Interviewer: The target is a bacterial HTH asnC-type domain-containing protein: MTSTPPLSVDSFDRKILDIVQHSNRATSDTIADQVGLSPAAVQRRLKRMRAQGVIQADISVVNPKAVGQTMTFVVQVTLERERVDLMHNFKKEMTANRSVQQCYYVTGSSDFILIVTAADMEGYDKFTREAFFDNANIKSFQTNVVMDNVKVGLTIPIDDQ

The starting minibinder is: MKVTITIRRRYNEKTKKISLSSEVKDENGNLLGSYEKAYPEGEEKDYQVAAEVAGIPINVTAKSAEELAEKAKEVLKERGIEAEVNIIN

Co-folded model of the target and the binder:
Amino acid sequence: MTSTPPLSVDSFDRKILDIVQHSNRATSDTIADQVGLSPAAVQRRLKRMRAQGVIQADISVVNPKAVGQTMTFVVQVTLERERVDLMHNFKKEMTANRSVQQCYYVTGSSDFILIVTAADMEGYDKFTREAFFDNANIKSFQTNVVMDNVKVGLTIPIDDQ
Amino acid sequence: MKVTITIRRRYNEKTKKISLSSEVKDENGNLLGSYEKAYPEGEEKDYQVAAEVAGIPINVTAKSAEELAEKAKEVLKERGIEAEVNIIN
């Protein structure tokens, strides 16, 4: 038996999700008051949505500058062409690399776009040398330093149904 | 106001890649811009300086580090900004 149950979210689930994506510390009592459910119903829905993978993680968002990660870079990477094994290995390496905050497999002239943090230019230079410049599986890359974090976040639009 | 521009070329013999990069810093060492592009030998690209200086974005390209240095100094001088350029190969 190989069926995948559908991810099903109703109107109450959507309201709960919108609250928790902005405030993970919101209590079940507070959420319940806002969405019109009992606290027990909110807790059951949160437990279900975590078990189903609708809620993928409960994390804190850290200010990078407060912990000495003062620089952010946008990196475009192109792999050597027509190598499926290179694609898999690159995804694995980027997933494991602590300096890589985000990595997107994209359409267009580049294969990947990365968001990378570093403490300073020396740390960033070491990262790109080891990951890209010295790596024969990487055809090319381009780095742009982020001058201003205008909007950075993980929230998504969740419309009321 | 005075800035320091560093233009660097690097070559990796094992991977046959060339990196062209630049940094712009103010008198206090604060980074005003950084740019890097690396590509296979034989796919030559322009040298580039990209920064925000005194609230004004600058973006200058040239076919050589020496030409880039000259163009960047000229663009900045017209805005009253002195630039010292270091070229590292």

Designer: Every structure and outcome here is a computed prediction, without experimental confirmation.

Interviewer: Say whether Asn12→Tyr, in the binder's first strand, raises binding.

Designer: It doesn't; predicted binding is flat. Tyrosine still rests against target Phe133 but loses asparagine's hydrogen bond to target Asp134, suggesting that bond is dispensable. The starting design remains the incumbent.

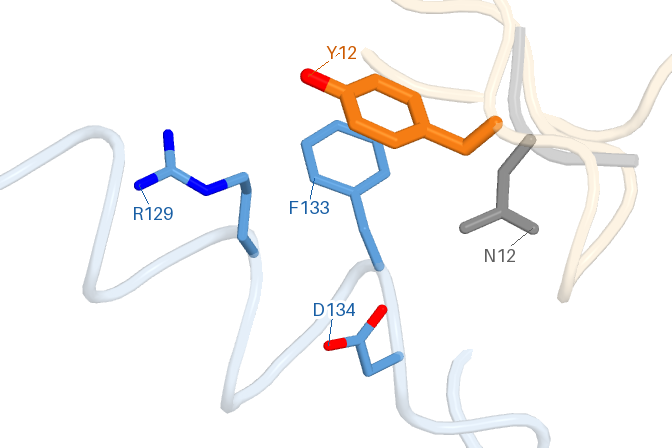
Asn12→Tyr with target Arg129, Phe133 and Asp134; the old side chain is gray, the new one orange and target residues blue. These views use one predicted model apiece and draw its polar contacts as dashes; only those that persist from model to model count as bonds in the text.

Interviewer: Evaluate Asn12→His with Thr15→Ile in a loop and Ser34→Val in the third strand: better binder, worse, or equivalent?

Designer: Worse, as modelled. No reliable bound arrangement emerges. Isoleucine lacks the hydroxyl of Thr15, which hydrogen-bonds to the backbone of target Phe133, but no single edit can be blamed.

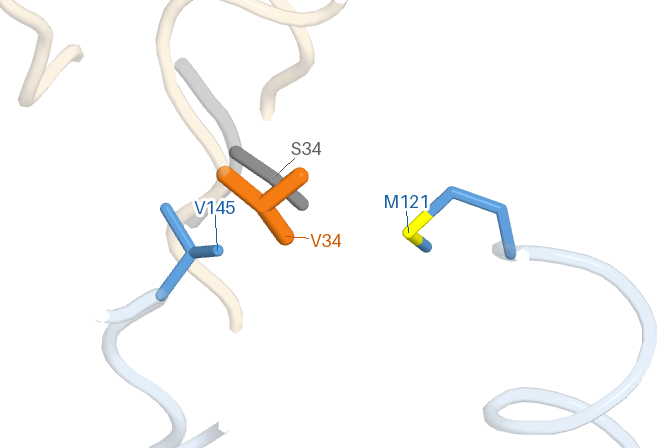
Ser34→Val with target Met121 and Val145.

Interviewer: With Arg10→Lys in the first strand, plus Gly33→Met and Lys37→Val in the third, does the variant bind less or more avidly?

Designer: Less avidly, by prediction. Arginine's salt bridge to target Asp125 disappears, perhaps because lysine is shorter. Binder positions 33 and 37 only graze the target before and after, though they could share responsibility.

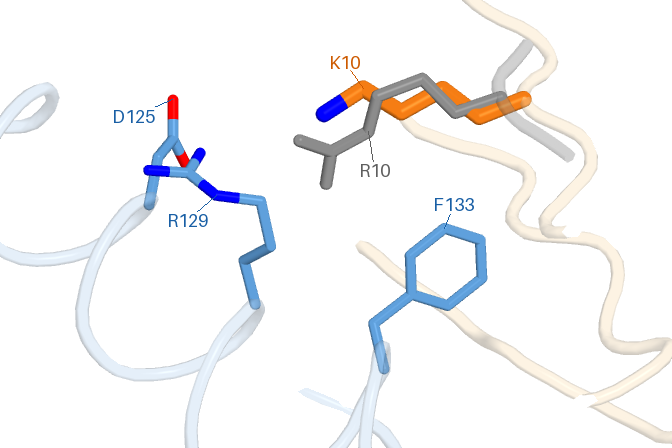
Arg10→Lys with target Asp125, Arg129 and Phe133.

Interviewer: Do Asn12→Ala, Ala38→Val and Asn86→His together raise binding?

Designer: They don't; they lower predicted binding. Ala12 loses the bond to target Asp134. Val38 keeps the third strand's backbone pairing with target Phe141 and still touches target Phe133, while position 86, in the binder's sixth strand, makes no lasting contact. Valine might crowd those rings, but the contacts don't settle it.

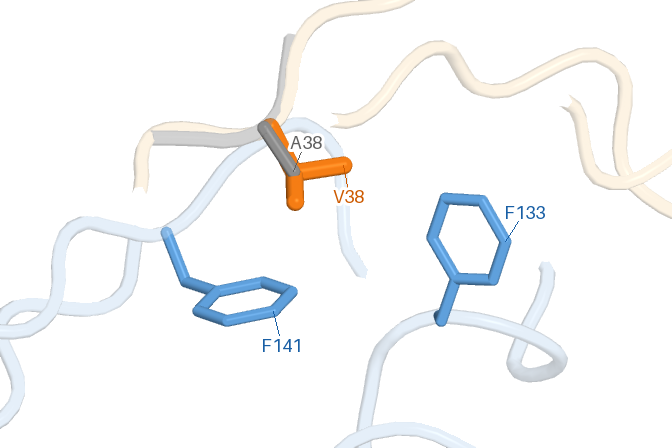
Ala38→Val with target Phe133 and Phe141.

Interviewer: Evaluate Lys17→Thr, in the second strand: better, worse, or equivalent?

Designer: Far worse in the prediction, with no dependable placement on the target. Lysine lies against target Phe133 and hydrogen-bonds to the target backbone at Phe133, Asn135 and Ile138. Its long chain and charged tip suit backbone carbonyls that threonine probably cannot reach.

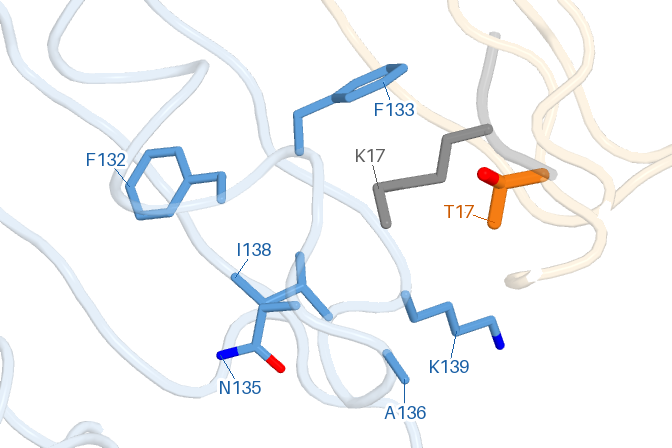
Lys17→Thr with target Phe133, Asn135 and Ile138.

Interviewer: Does a variant with Thr15→Asn, Ile18→Pro and Tyr39→Phe bind less or more avidly than the incumbent?

Designer: Far less avidly, as computed, and its position is uncertain. Binder Ile18 and Tyr39, in the second and third strands, scarcely meet the target beforehand. Proline could distort the strand carrying Lys17, although this variant doesn't isolate it.

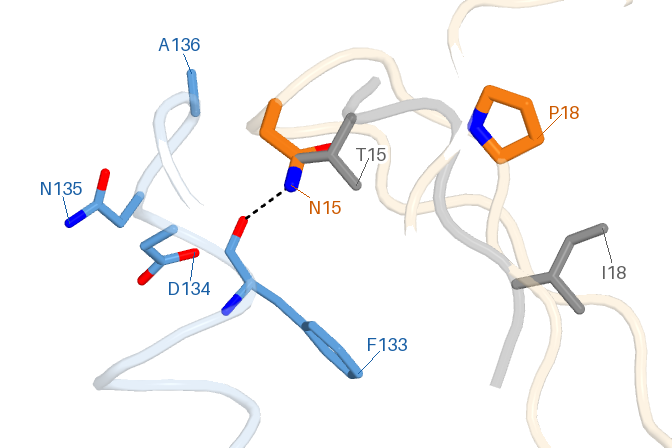
Thr15→Asn and Ile18→Pro with target Phe133, Asp134, Asn135 and Ala136.

Interviewer: Say whether Gly33→Phe, Tyr35→His and Pro40→Glu, all in the third strand, raise binding.

Designer: They don't; predicted binding falls sharply, leaving no trustworthy complex. In the incumbent, Tyr35 lies against target Gln142 and Asn144, and Pro40 against target Lys139. Disturbing those contacts or adding bulk at binder position 33 could each contribute.

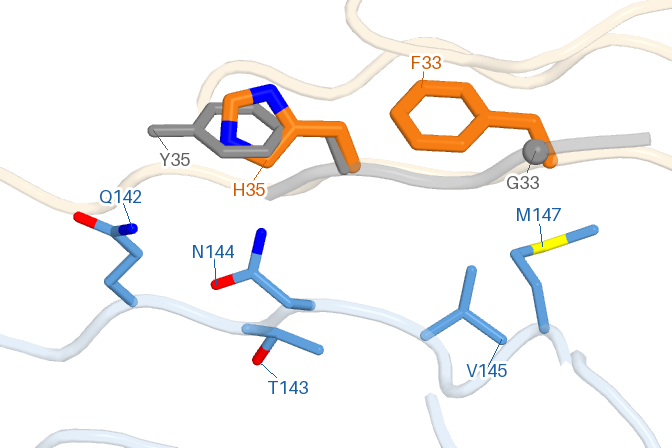
Tyr35→His and Gly33→Phe, laid onto the earlier design's pose, with target Gln142, Asn144, Val145 and Met147.

Interviewer: Evaluate Lys37→Tyr: better, worse, or equivalent?

Designer: A better predicted binder. Lysine only brushes target Phe141 and Gln142, whereas tyrosine packs against Gln142 and hydrogen-bonds to it. A flat ring with a hydroxyl plausibly suits that amide, although binder Tyr35 gives up its packing there. This becomes the incumbent.

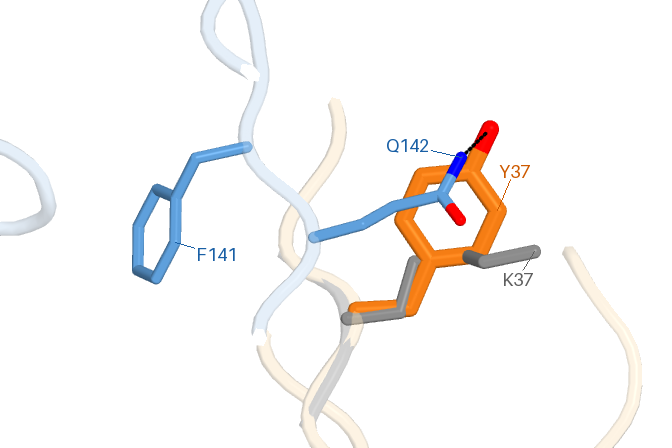
Lys37→Tyr with target Phe141 and Gln142.

Interviewer: With Ile56→Glu, in the fifth strand, does it bind less or more avidly?

Designer: About equally avidly, by prediction. Neither side chain steadily touches the target, which probably explains the indifference. The edit isn't kept.

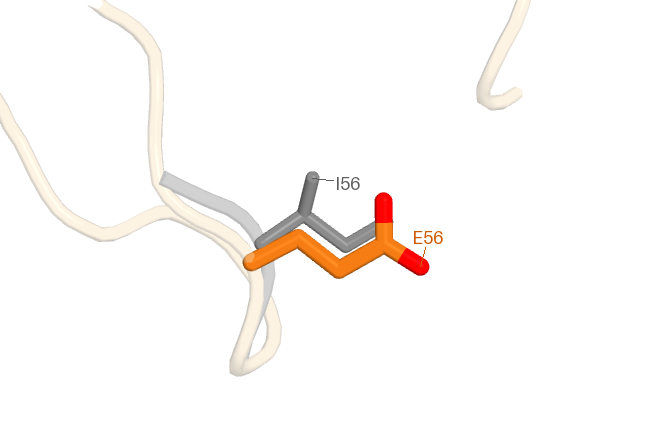
Ile56→Glu, with no target residue close enough to draw.

Interviewer: Do Asn12→Ser, Thr15→Asn and Ser34→Asn raise binding?

Designer: They don't; they lower modelled binding. Ser12 lacks the bond to target Asp134 here, and binder position 15 switches its hydrogen bond from the backbone of target Phe133 to that of Asp134. Asn34 still meets target Met121 and Val145, greasy partners for a polar amide. Any of these might matter.

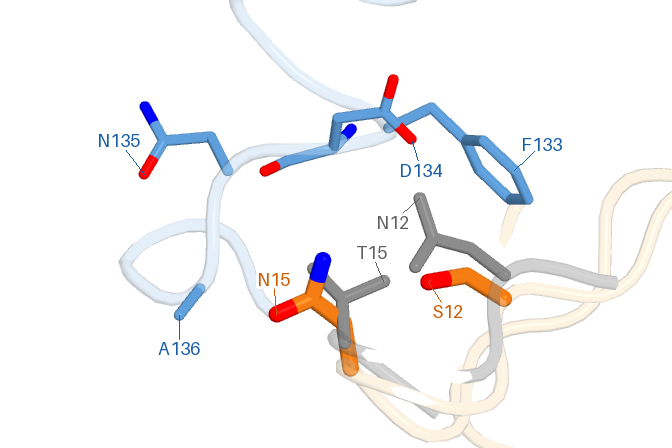
Thr15→Asn and Asn12→Ser with target Phe133, Asp134, Asn135 and Ala136.

Interviewer: Evaluate Gly33→Gln alone: better, worse, or equivalent?

Designer: Far worse, as predicted. Glutamine skims target Val145 and Met147, as glycine does, plus target Asn144, so the contacts don't explain the drop. Glycine's small size or backbone freedom may matter, consistent with the losses in the methionine and phenylalanine variants.

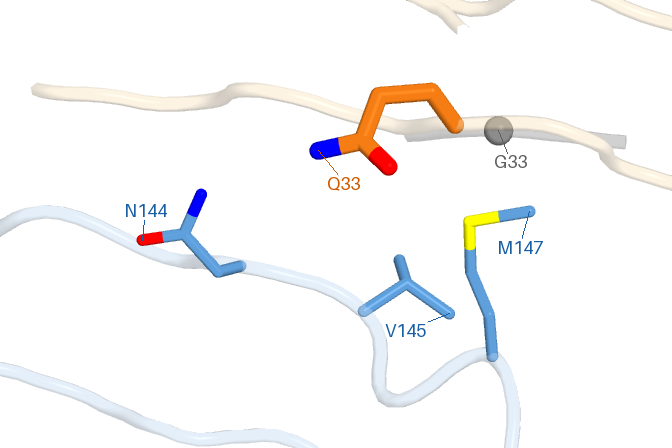
Gly33→Gln with target Asn144, Val145 and Met147.

Interviewer: Does the variant with only Asn12→Ser bind less or more avidly than the incumbent?

Designer: About equally avidly, as computed. This time serine preserves both the packing against target Phe133 and the hydrogen bond to target Asp134, its hydroxyl apparently standing in for the amide. The incumbent stays.

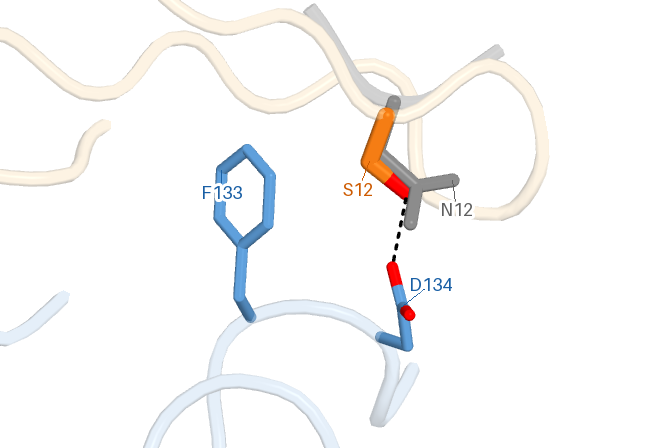
Asn12→Ser with target Phe133 and Asp134.

Interviewer: Say whether Asn12→Ser, Ser34→Val and Tyr37→Leu together raise binding.

Designer: They do in the prediction, and all are carried forward. Val34 reaches target Phe73 as well as Met121 and Val145, and gains a backbone hydrogen bond with Val145. Ser12 keeps asparagine's contacts, while binder positions 35 and 37 touch target Gln142 but lose their hydrogen bonds to it. Valine plausibly suits its hydrophobic surroundings, though it isn't isolated here and appears earlier in a losing combination.

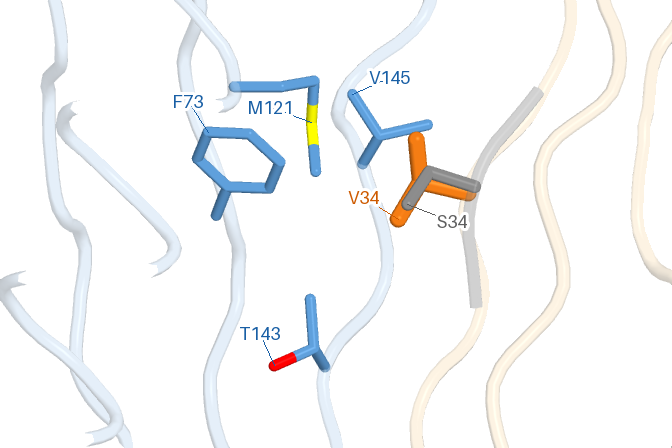
Ser34→Val with target Phe73, Met121, Thr143 and Val145.

Interviewer: Evaluate the reversal Leu37→Tyr: better, worse, or equivalent?

Designer: Equivalent, as modelled, so leucine stays. Both pack against target Gln142, here without a hydrogen bond. Since Asn12→Ser alone is also neutral, Val34 is the likely source of the preceding gain.

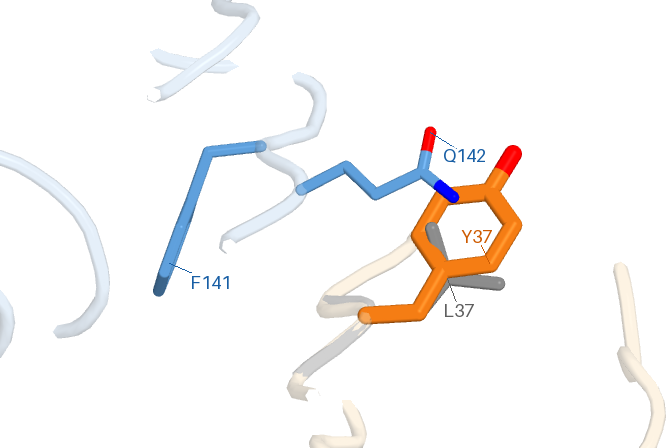
Leu37→Tyr with target Phe141 and Gln142.

Interviewer: Does the Val34→Phe variant bind less or more avidly?

Designer: More avidly, by prediction, making it the incumbent. Phenylalanine retains valine's contacts and extends to target Tyr124 and Thr143, apparently filling the hydrophobic patch more completely. Binder Tyr35 also regains its hydrogen bond to target Gln142 and its packing against target Asn144, and binder Glu36 no longer sits near the like charge of target Asp125.

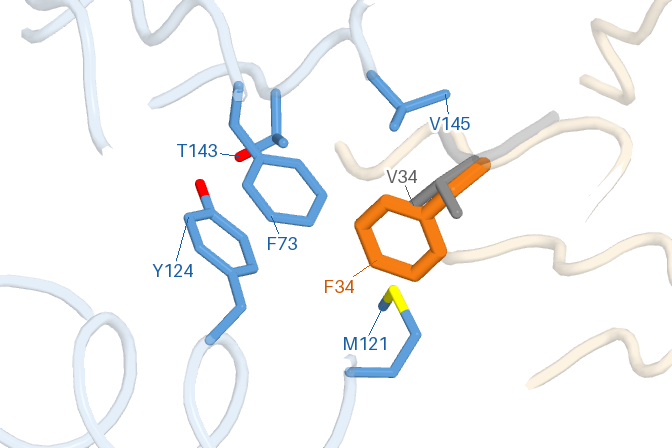
Val34→Phe with target Phe73, Met121, Tyr124, Thr143 and Val145.

Interviewer: Say whether Lys14→Tyr, in the binder loop holding Thr15, raises binding.

Designer: It doesn't; expected binding is flat. Lysine hardly reaches target Asp134, and tyrosine adds only a glancing touch on target Ala136, probably too little to matter. Lysine stays.

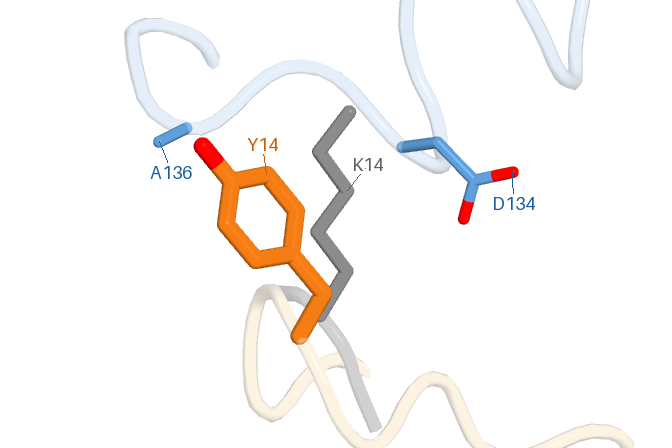
Lys14→Tyr with target Asp134 and Ala136.

Interviewer: Which design is best overall?

Designer: The one carrying Asn12→Ser, Ser34→Phe and Lys37→Leu. It is predicted to bind far better than the start, with a confidently modelled interface: MKVTITIRRRYSEKTKKISLSSEVKDENGNLLGFYELAYPEGEEKDYQVAAEVAGIPINVTAKSAEELAEKAKEVLKERGIEAEVNIIN

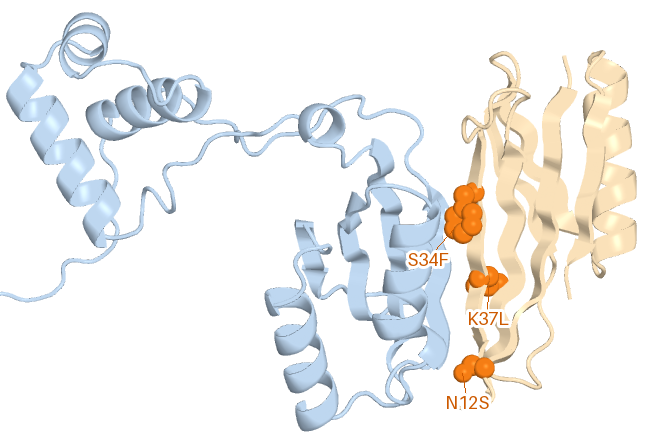
The final complex, with the target pale blue, the binder pale orange and side chains that differ from the start as orange spheres.

Interviewer: What does this target want from a binder?

Designer: The predictions favor a strand that pairs with the target's own, joining the backbones of binder positions 34, 36 and 38 to target Val145, Thr143 and Phe141. On that binder strand, position 34 does best with a large hydrophobic ring facing target Phe73, Met121 and Tyr124, and position 37 with leucine or tyrosine against target Gln142.

Around target Phe133, they favor the binder's long Lys17 reaching the target backbone, while binder position 12 tolerates asparagine, serine or tyrosine. Keeping binder Arg10, Thr15, Tyr35, Ala38 and Pro40 looks prudent, though that evidence comes from combined edits.

They argue against shortening binder Lys17 or replacing Gly33 and, less certainly, against proline in the second strand. The edits at binder positions 14 and 56, at or beyond the edge of the interface, bring no predicted benefit.